Researcher: The target is a DUF3791 domain-containing protein from Bacteroidales, possibly one domain of it: MNLDVNQDNLYLFLPGKIASVASIIAANAHCSTLEAMQRFYASVTYQGLEKEETKLWHLGAVALYEMYCNQVADTSENK

The starting antibody Fv, numbered sequentially along each chain: VH: QVQLVQSGGGVVQPGRSLKLSCLASGYTFTSYFMNWVKQRPGRGLEWIGRIFPYDGNTHYNQDFKDRFTISRDKSKNTLYLQMNSLRPEDTAVYYCARRNYYGLADWGQGTLVTVSS VL: DIQMTQSPSTLSASVGDRVTITCKASENIEYDLSWYQQKPGKAPKLLIYGASYLQTGVPSRFSGSGSGTDFTLTISSLQPDDFATYYCGQYENYPFTFGQGTKVEVK

Predicted complex (target, then binder):
């Protein structure tokens, strides 16, 4: 089924992705799922994900996790 | 621009080891996932695994986990593939590749490894 | 593991032809699909990411479509530079996997 995703309905597609990304973060960073969700919600990756125009909602959890890691490391290196 | 320059290949006998190198330049080495990909002659592409150079975290295709190790040296901007207990079926071109947000956007030139008695 | 199946395995075409290559995933990969071009003796080159987005520097005659399990790469008017082998690759889940390739050759 082709659902036209827009800014008004994007919120329906995000909760599962957020939970999945948080699980990957938690496993790799050895932290709680709650802490992982807090880190993800605070990230530049999430800021992009919540905007339909970025099309990041197309990405699965592994790709979003890798993007999250990239942006976190890049921020740490560039301060 | 992004460059990945590979080295370390050659002809070896079965059971021996090789360590492949991939020198990265033109970007912040620690910020991007790096991958190794195998291509046997006349065959398709096979993902070996990846490393995140910032913290060294790895993930492997289970077919390679027993004998292959991915590592990096952050001070040299270099990615490595350690291949142990080599077999004739490991004869292939091995590529390093940098993953951007969506795909394997930058590739090294490839390194030929030949395993034969 | 997610299996990627391309068809056809080999395709004979002439300059100017519209070429269509398909890629099928064994399970839903949403939009996590890339297309690569490889010429003999060269590394693969990323053409399409996110199923439909052109990589920088890729000619607009290349396009991608699809989501879920069925994906298509189209070359609207084949050029001499386009004779090559094409691979789809999924990045929805580890291990990342590729289709077996489609060779586009001169008719």
């Amino acid at each position: 089924m082709n659902l036209d995703v827009n800014q008004d309905n994007l919120y329906l597609f995000l909760p599962g992705k957020i939970a999945s990304v948080a699980s990957i973060i938690a496993a790799n960073a050895h932290c709680s799922t709650l802490e992982a969700m807090q880190r993800f919600y605070a990230s530049v990756t999430y800021q992009g994900l919540e905007k339909e125009e970025t099309k990041l909602w197309h990405l699965g959890a592994v790709a979003l996790y890798e993007m999250y890691c990239n942006q976190v490391a890049d921020t740490s290196e560039n301060k | 621009q992004v460059q990945l320059v590979q080295s370390g290949g050659g002809v070896v006998q079965p059971g021996r080891s090789l360590k492949l190198s991939c020198l990265a330049s033109g970007y912040t080495f620690t910020s991007y996932f790096m991958n190794w990909v195998k291509q046997r002659p006349g065959r398709g592409l096979e993902w070996i695994g990846r490393i995140f150079p910032y913290d060294g975290n790895t993930h492997y295709n289970q077919d390679f986990k027993d004998r292959f190790t991915i590592s990096r040296d952050k001070s040299k901007n270099t990615l490595y593939l350690q291949m142990n207990s080599l077999r004739p079926e490991d004869t292939a071109v091995y590529y390093c590749a940098r993953r951007n947000y969506y795909g394997l956007a930058d590739w090294g030139q490839g390194t030929l490894v030949t395993v034969s008695s | 593991d997610i299996q990627m199946t391309q068809s056809p395995s080999t395709l004979s075409a002439s300059v100017g032809d519209r070429v269509t290559i398909t890629c099928k995933a064994s399970e839903n990969i949403e939009y996590d699909l890339s297309w690569y071009q490889q010429k003999p003796g060269k590394a693969p080159k990323l053409l399409i990411y996110g199923a439909s987005y052109l990589q920088t520097g890729v000619p607009s005659r290349f396009s991608g479509s699809g989501s879920g399990t069925d994906f298509t790469l189209t070359i609207s008017s084949l050029q001499p530079d386009d004779f090559a082998t094409y691979y789809c690759g999924q990045y929805e889940n580890y291990p990342f996997t590729f289709g077996q390739g489609t060779k586009v050759e001169v008719k």

Modeller: All structures and outcomes here are computed, not measured.

Researcher: Take H:F52N+L:Y53F, with H: and L: marking the heavy and light chains and target residues unprefixed. H:F52 rests on C69, N70 and A73, and L:Y53 on K55 and H58. Does predicted affinity go up or down?

Modeller: Neither, it seems, so the start remains the running best. H:N52 only grazes C69 and L:F53 loses contact, while H:Y54 gains E77. Neither original side chain looks essential.

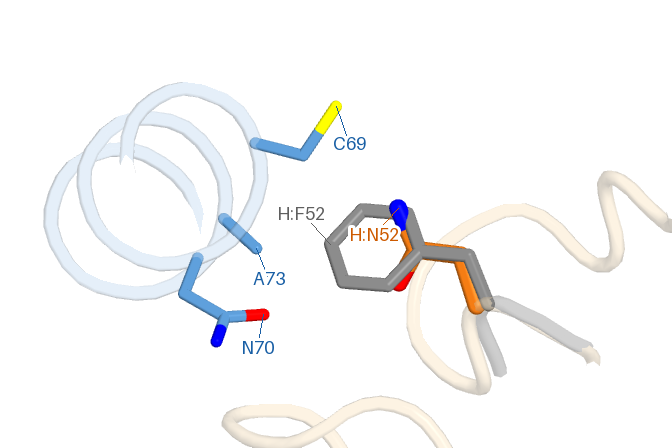
H:F52N beside C69, N70 and A73, with the old side chain gray, the new one orange and target residues blue. Dashes in these pictures mark polar contacts in a single prediction; a bond that most other predictions lack is treated as absent in the text.

Researcher: H:Y32 lies against N70, and L:Y91 against A63. Would H:Y32H+L:Y91N be worth keeping?

Modeller: Yes, predicted binding improves, making this the running best. Both new residues touch only lightly, but H:R50 now hydrogen-bonds to N28, and H:N57 to its backbone. Smaller side chains may let the antibody settle differently.

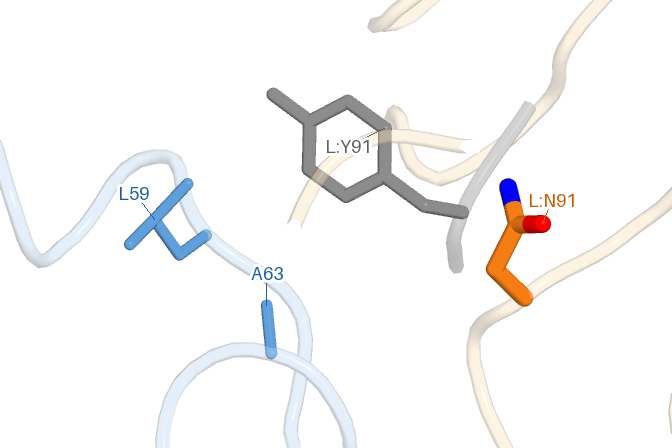
L:Y91N with L59 and A63.

Researcher: H:F33 covers Y65, E66 and C69, and H:Y54 covers A73 and E77. H:T58 brushes N28, and L:E92 brushes G60 to V62. Any penalty from H:F33L+H:Y54H+H:T58P+L:E92D?

Modeller: Yes, a large predicted penalty. No reliable binding arrangement emerges, so contacts cannot explain it. Reduced aromatic coverage or a proline straining the backbone could be responsible.

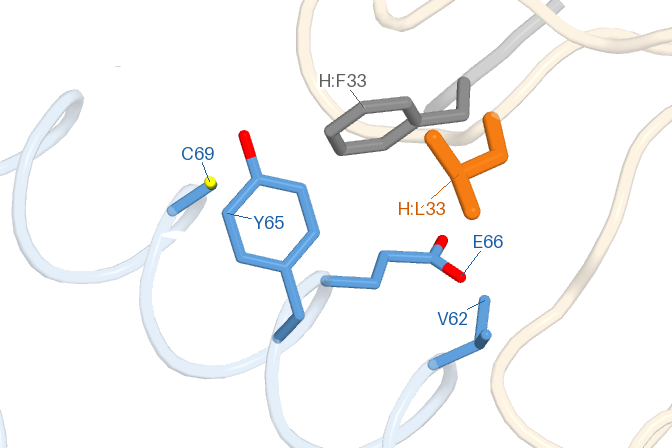
H:F33L with V62, Y65, E66 and C69.

Researcher: What would you expect from H:Y54L+H:N57L? The tyrosine meets A73 and E77, and the asparagine bonds to N28's backbone.

Modeller: Probably weaker binding. H:L54 keeps only A73, H:L57 just skims N28, and the bonds from H:R50 to N28 and H:S31 to N70 disappear. Leucine side chains cannot hydrogen-bond, which likely suits these polar neighbours poorly.

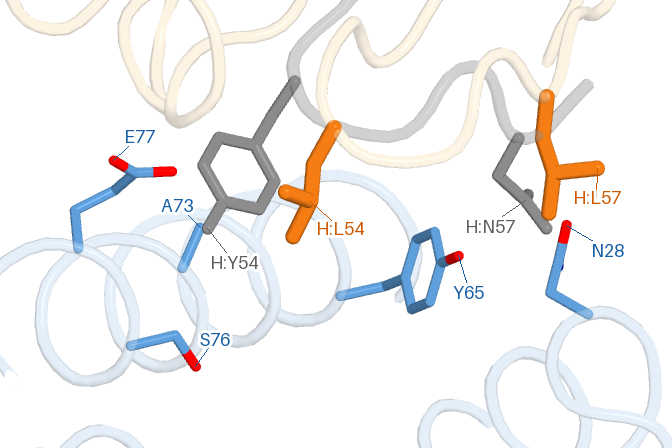
H:Y54L+H:N57L with N28, Y65, A73, S76 and E77.

Researcher: H:R50 bonds to N28, while H:Y101 lies along E66 and M67 and bonds to N70. Which way does H:R50Y+H:Y101R push affinity?

Modeller: Far down, in the prediction. Both bonds go: H:Y50 merely brushes N28 and Y65, and H:R101 retains only M67. A bulky ring at H:50 may disturb the polar network, since H:N57 also releases N28's backbone.

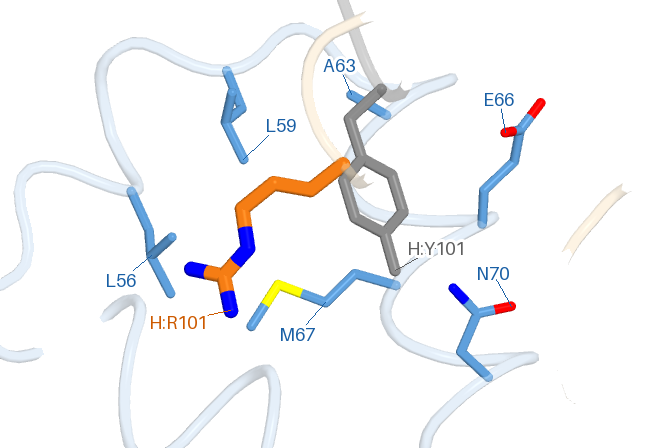
H:Y101R with L56, L59, A63, E66, M67 and N70.

Researcher: H:R50 and H:H59 both hydrogen-bond to N28. Is H:R50H+H:H59T worth adopting?

Modeller: No, predicted binding declines. H:H50 hardly reaches E66, and H:T59 loses the target. The shorter side chains probably cannot reach N28, and new bonds from H:N57 to N28 and H:Y54 to S76 apparently fail to compensate.

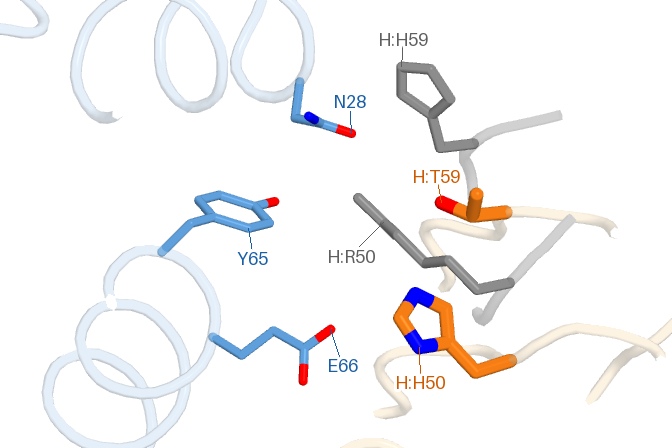
H:R50H+H:H59T with N28, Y65 and E66.

Researcher: H:F52 rests on C69, N70 and A73, H:R99 forms a salt bridge with E66, and L:N91 and L:N93 graze V62. Does H:F52L+H:R99Y+L:N91Y+L:N93I cost anything?

Modeller: Yes, the predicted penalty is heavy, and the complex cannot be placed confidently. Removing the positive charge beside E66 is a plausible cause, though the other swaps may contribute.

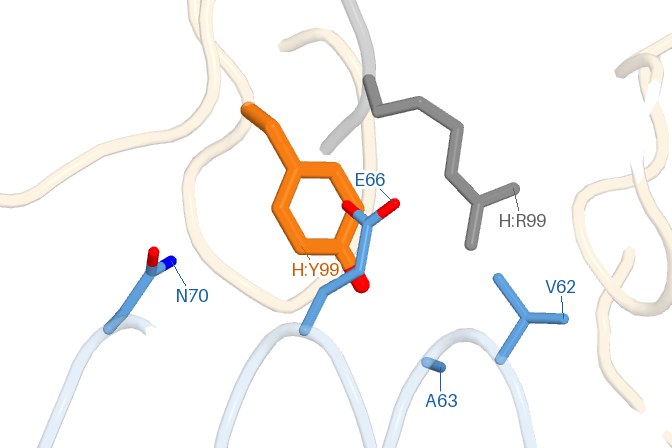
H:R99Y with V62, A63, E66 and N70.

Researcher: H:S31 has a backbone hydrogen bond with N70, and H:Y101 contacts E66, M67 and N70. L:Y31 and L:Y53 skim N2 and H58, respectively. What should H:S31G+H:Y101E+L:Y31R+L:Y53R do?

Modeller: Probably weaken binding greatly. H:G31 and H:E101 both lose their N70 bonds, the glutamate keeping only M67. L:R31 meets H58, and L:R53 finds no partner. Loosening the hold on N70 may matter, but no swap can be singled out.

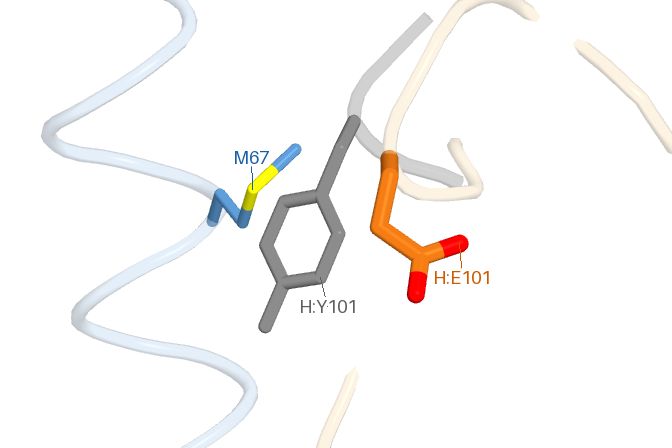
H:Y101E near M67, with the old binder laid onto the new pose.

Researcher: H:S31 bonds to N70 and H:R50 to N28. L:E92 brushes G60 to V62, and L:F96 sits against V62. Up or down with H:S31T+H:R50N+L:E92S+L:F96H?

Modeller: Up, by prediction, and this becomes the running best. H:T31 nestles against A73, D74 and E77, and H:N50 bonds to E66. L:S92 and L:H96 touch lightly, while H:N57 bonds to N28 and Y65. Threonine's extra methyl and a compact donor beside E66 plausibly help, even as H:Y101 loses its N70 bond.

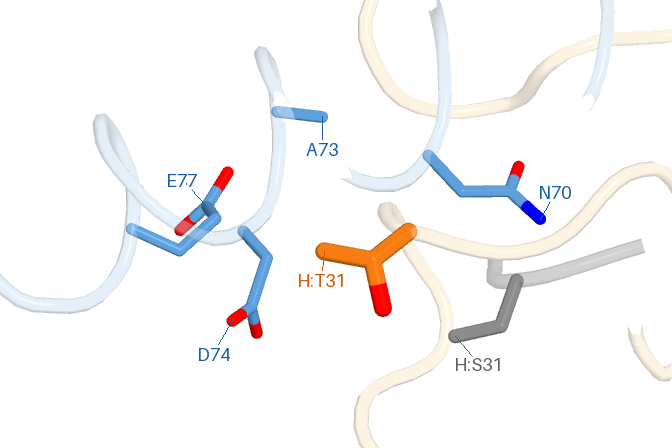
H:S31T with N70, A73, D74 and E77.

Researcher: H:F52 still covers C69, N70 and A73, and H:A105 makes no contact. L:Y31 lies against W57 and H58, and L:Y53 grazes K55 and H58. Would you keep H:F52H+H:A105G+L:Y31W+L:Y53S?

Modeller: Yes, modelled binding improves, giving a new running best. H:H52 keeps C69 and bonds to N70, as does H:F33's backbone. L:W31 keeps both neighbours and adds a backbone-to-backbone bond with H58. H:G105 and L:S53 stay clear. Histidine may suit this spot by combining a flat ring with hydrogen bonding.

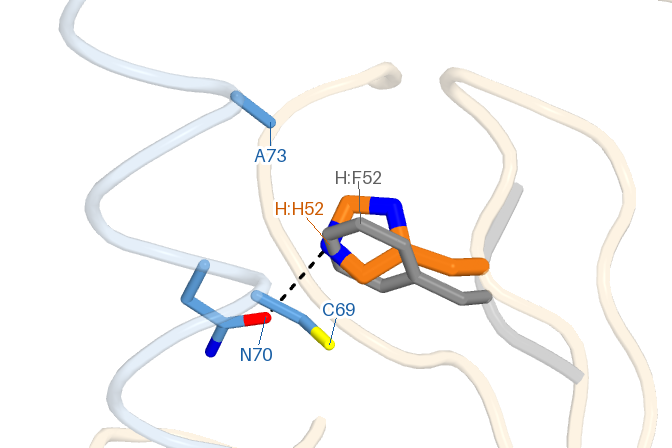
H:F52H with C69, N70 and A73.

Researcher: H:N100 just reaches N70, and L:S92 skims G60 to V62. Any penalty from H:N100G+L:S92E?

Modeller: None predicted, and no bonus either, so the running best stands. The same faint contacts persist, suggesting these side chains contribute little here.

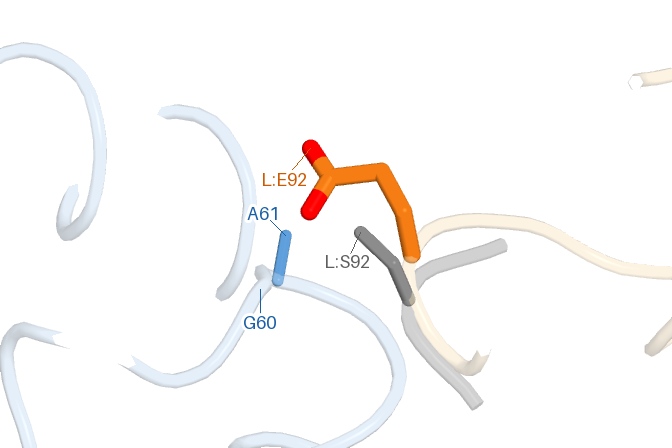
L:S92E with G60 and A61.

Researcher: H:N50 and L:H96 both hydrogen-bond to E66 in the running best. What do you expect of H:N50F+L:H96E?

Modeller: Probably much weaker binding. Both bonds vanish, leaving H:F50 brushing N28 and Y65, and L:E96 brushing V62. H:T30 and H:T31 also release E77. Phenylalanine offers E66 no donor, and another carboxylate likely repels it.

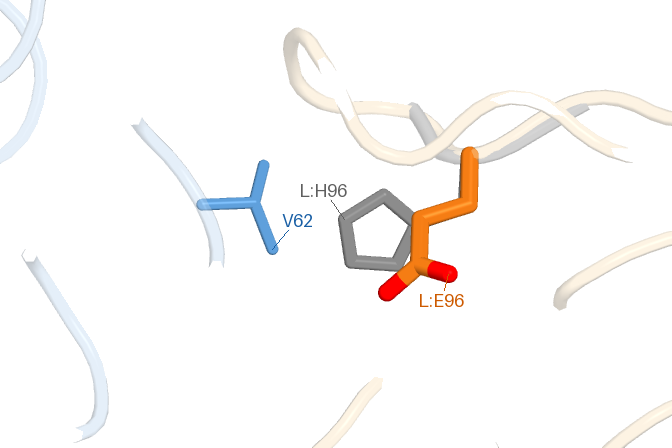
L:H96E near V62, with the old binder laid onto the new pose.

Researcher: H:Y101 lies on M67 and Q71, and H:Y102 on L59 and M67. L:D32 touches L59 and bonds to G60's backbone, while L:S92 grazes G60 to V62. Where does H:Y101S+H:Y102V+L:D32I+L:S92Q take affinity?

Modeller: Sharply down, as modelled. H:S101 scarcely meets M67, H:V102 loses contact, and L:I32 keeps only L59, though L:Q92 picks up G60's backbone. Shrinking both tyrosines together probably uncovers the hydrophobic patch at L59 and M67.

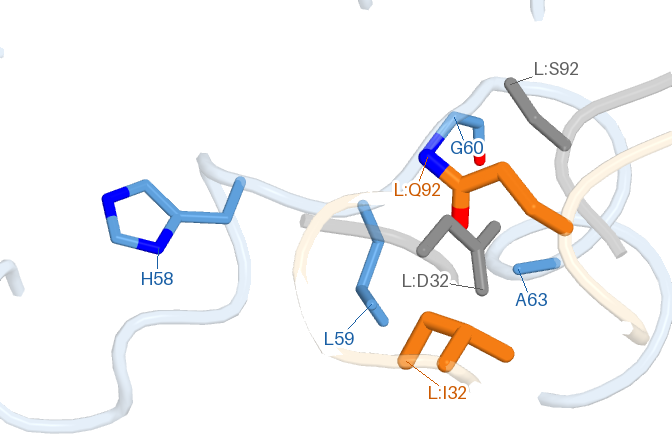
L:S92Q+L:D32I with H58, L59, G60 and A63.

Researcher: H:F33 covers Y65, E66 and C69, with a backbone bond to N70, and H:Y101 meets M67 and Q71. Is H:F33H+H:Y101Q worth having?

Modeller: No, predicted binding declines. H:H33 loses Y65, H:Q101 loses Q71, and H:H32 slips off N70. Phenylalanine's larger, nonpolar ring may fit against Y65 better, although that swap is not isolated.

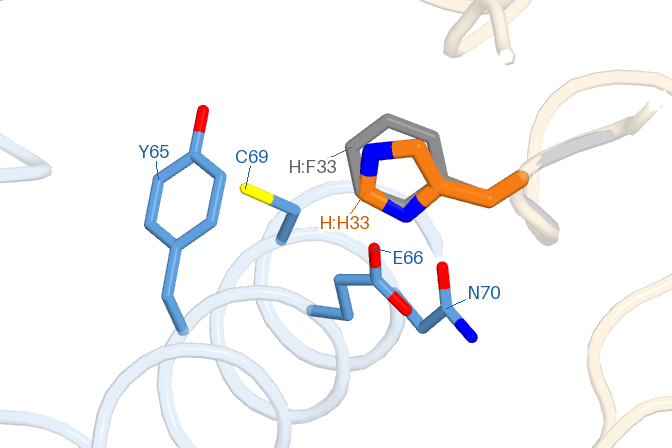
H:F33H with Y65, E66, C69 and N70.

Researcher: Again H:Y101 rests on M67 and Q71, while H:L104 has no target contact. Is there a penalty for H:Y101E+H:L104F?

Modeller: None; it's a predicted bonus, and the new running best. H:E101 only grazes L59 and M67, H:F104 stays off the target, and H:R99 loses a bond to A63's backbone. The contacts don't explain the gain. H:Y101E also appeared in a much poorer variant, so context probably matters.

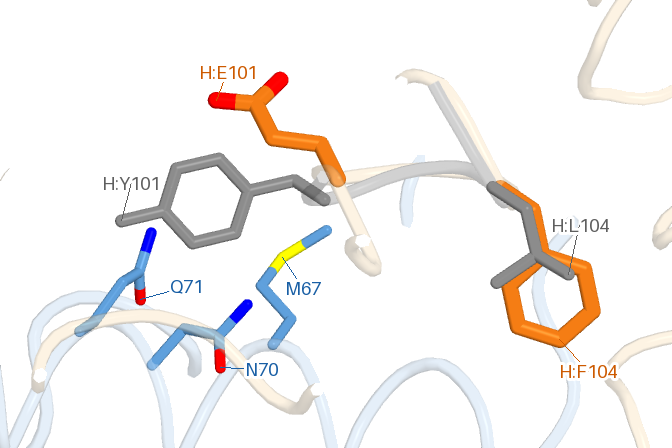
H:Y101E+H:L104F with M67, N70 and Q71.

Researcher: H:T31 sits against D74 and E77, and L:S92 now shares a backbone-to-backbone bond with V62. What might H:T31S+L:S92E do to binding?

Modeller: Probably weaken it. H:S31 bonds to D74 but loses E77. L:E92 keeps the V62 bond, while L:W31 loses its backbone bond with H58. Since L:S92E was tolerated earlier alongside H:N100G, I suspect the missing methyl, without proof.

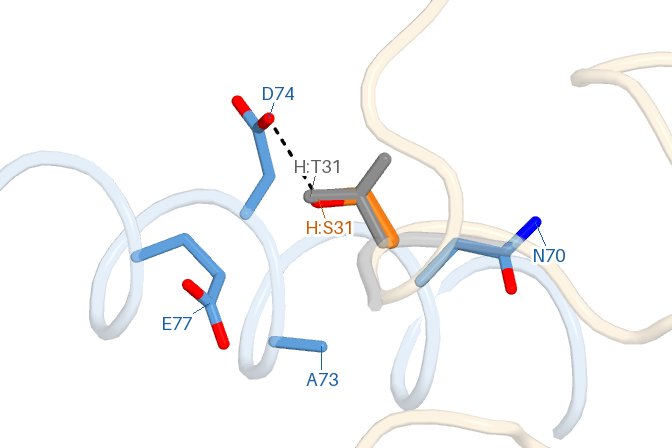
H:T31S with N70, A73, D74 and E77.

Researcher: Which design comes out best overall?

Modeller: The variant that adds H:Y101E+H:L104F, predicted to bind far better than the start, with a confidently modelled interface: VH: QVQLVQSGGGVVQPGRSLKLSCLASGYTFTTHFMNWVKQRPGRGLEWIGNIHPYDGNTHYNQDFKDRFTISRDKSKNTLYLQMNSLRPEDTAVYYCARRNEYGFGDWGQGTLVTVSS VL: DIQMTQSPSTLSASVGDRVTITCKASENIEWDLSWYQQKPGKAPKLLIYGASSLQTGVPSRFSGSGSGTDFTLTISSLQPDDFATYYCGQNSNYPHTFGQGTKVEVK

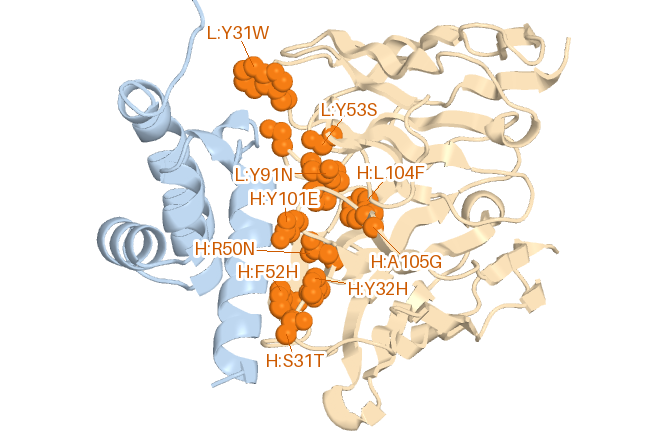
The final complex, with the target pale blue, the binder pale orange and side chains that differ from the start as orange spheres.

Researcher: What does this target want from a binder?

Modeller: The predictions favor surrounding E66 with complementary partners: positive H:R99 and the hydrogen-bond donors H:N50, L:Y94 and L:H96. Along the same helix, they favor nonpolar aromatic H:F33 over Y65 and C69, polar H:H52 at N70, threonines at H:30 and H:31 near E77, and H:Y54 across A73, S76 and E77. Polar H:N57 and H:H59 hold N28 and Y65.

On the light chain, they favor aromatic L:W31 against W57 and H58, L:D32 at G60's backbone, and L:E30 opposite K17. Small L:N91 and L:S92 bond backbone to backbone with A63 and V62.

They disfavor large rings at H:50, an acid at L:96, leucines at H:54 and H:57, and shrinking H:101 and H:102 together. Since the swaps all come in groups, each single-position preference remains an inference.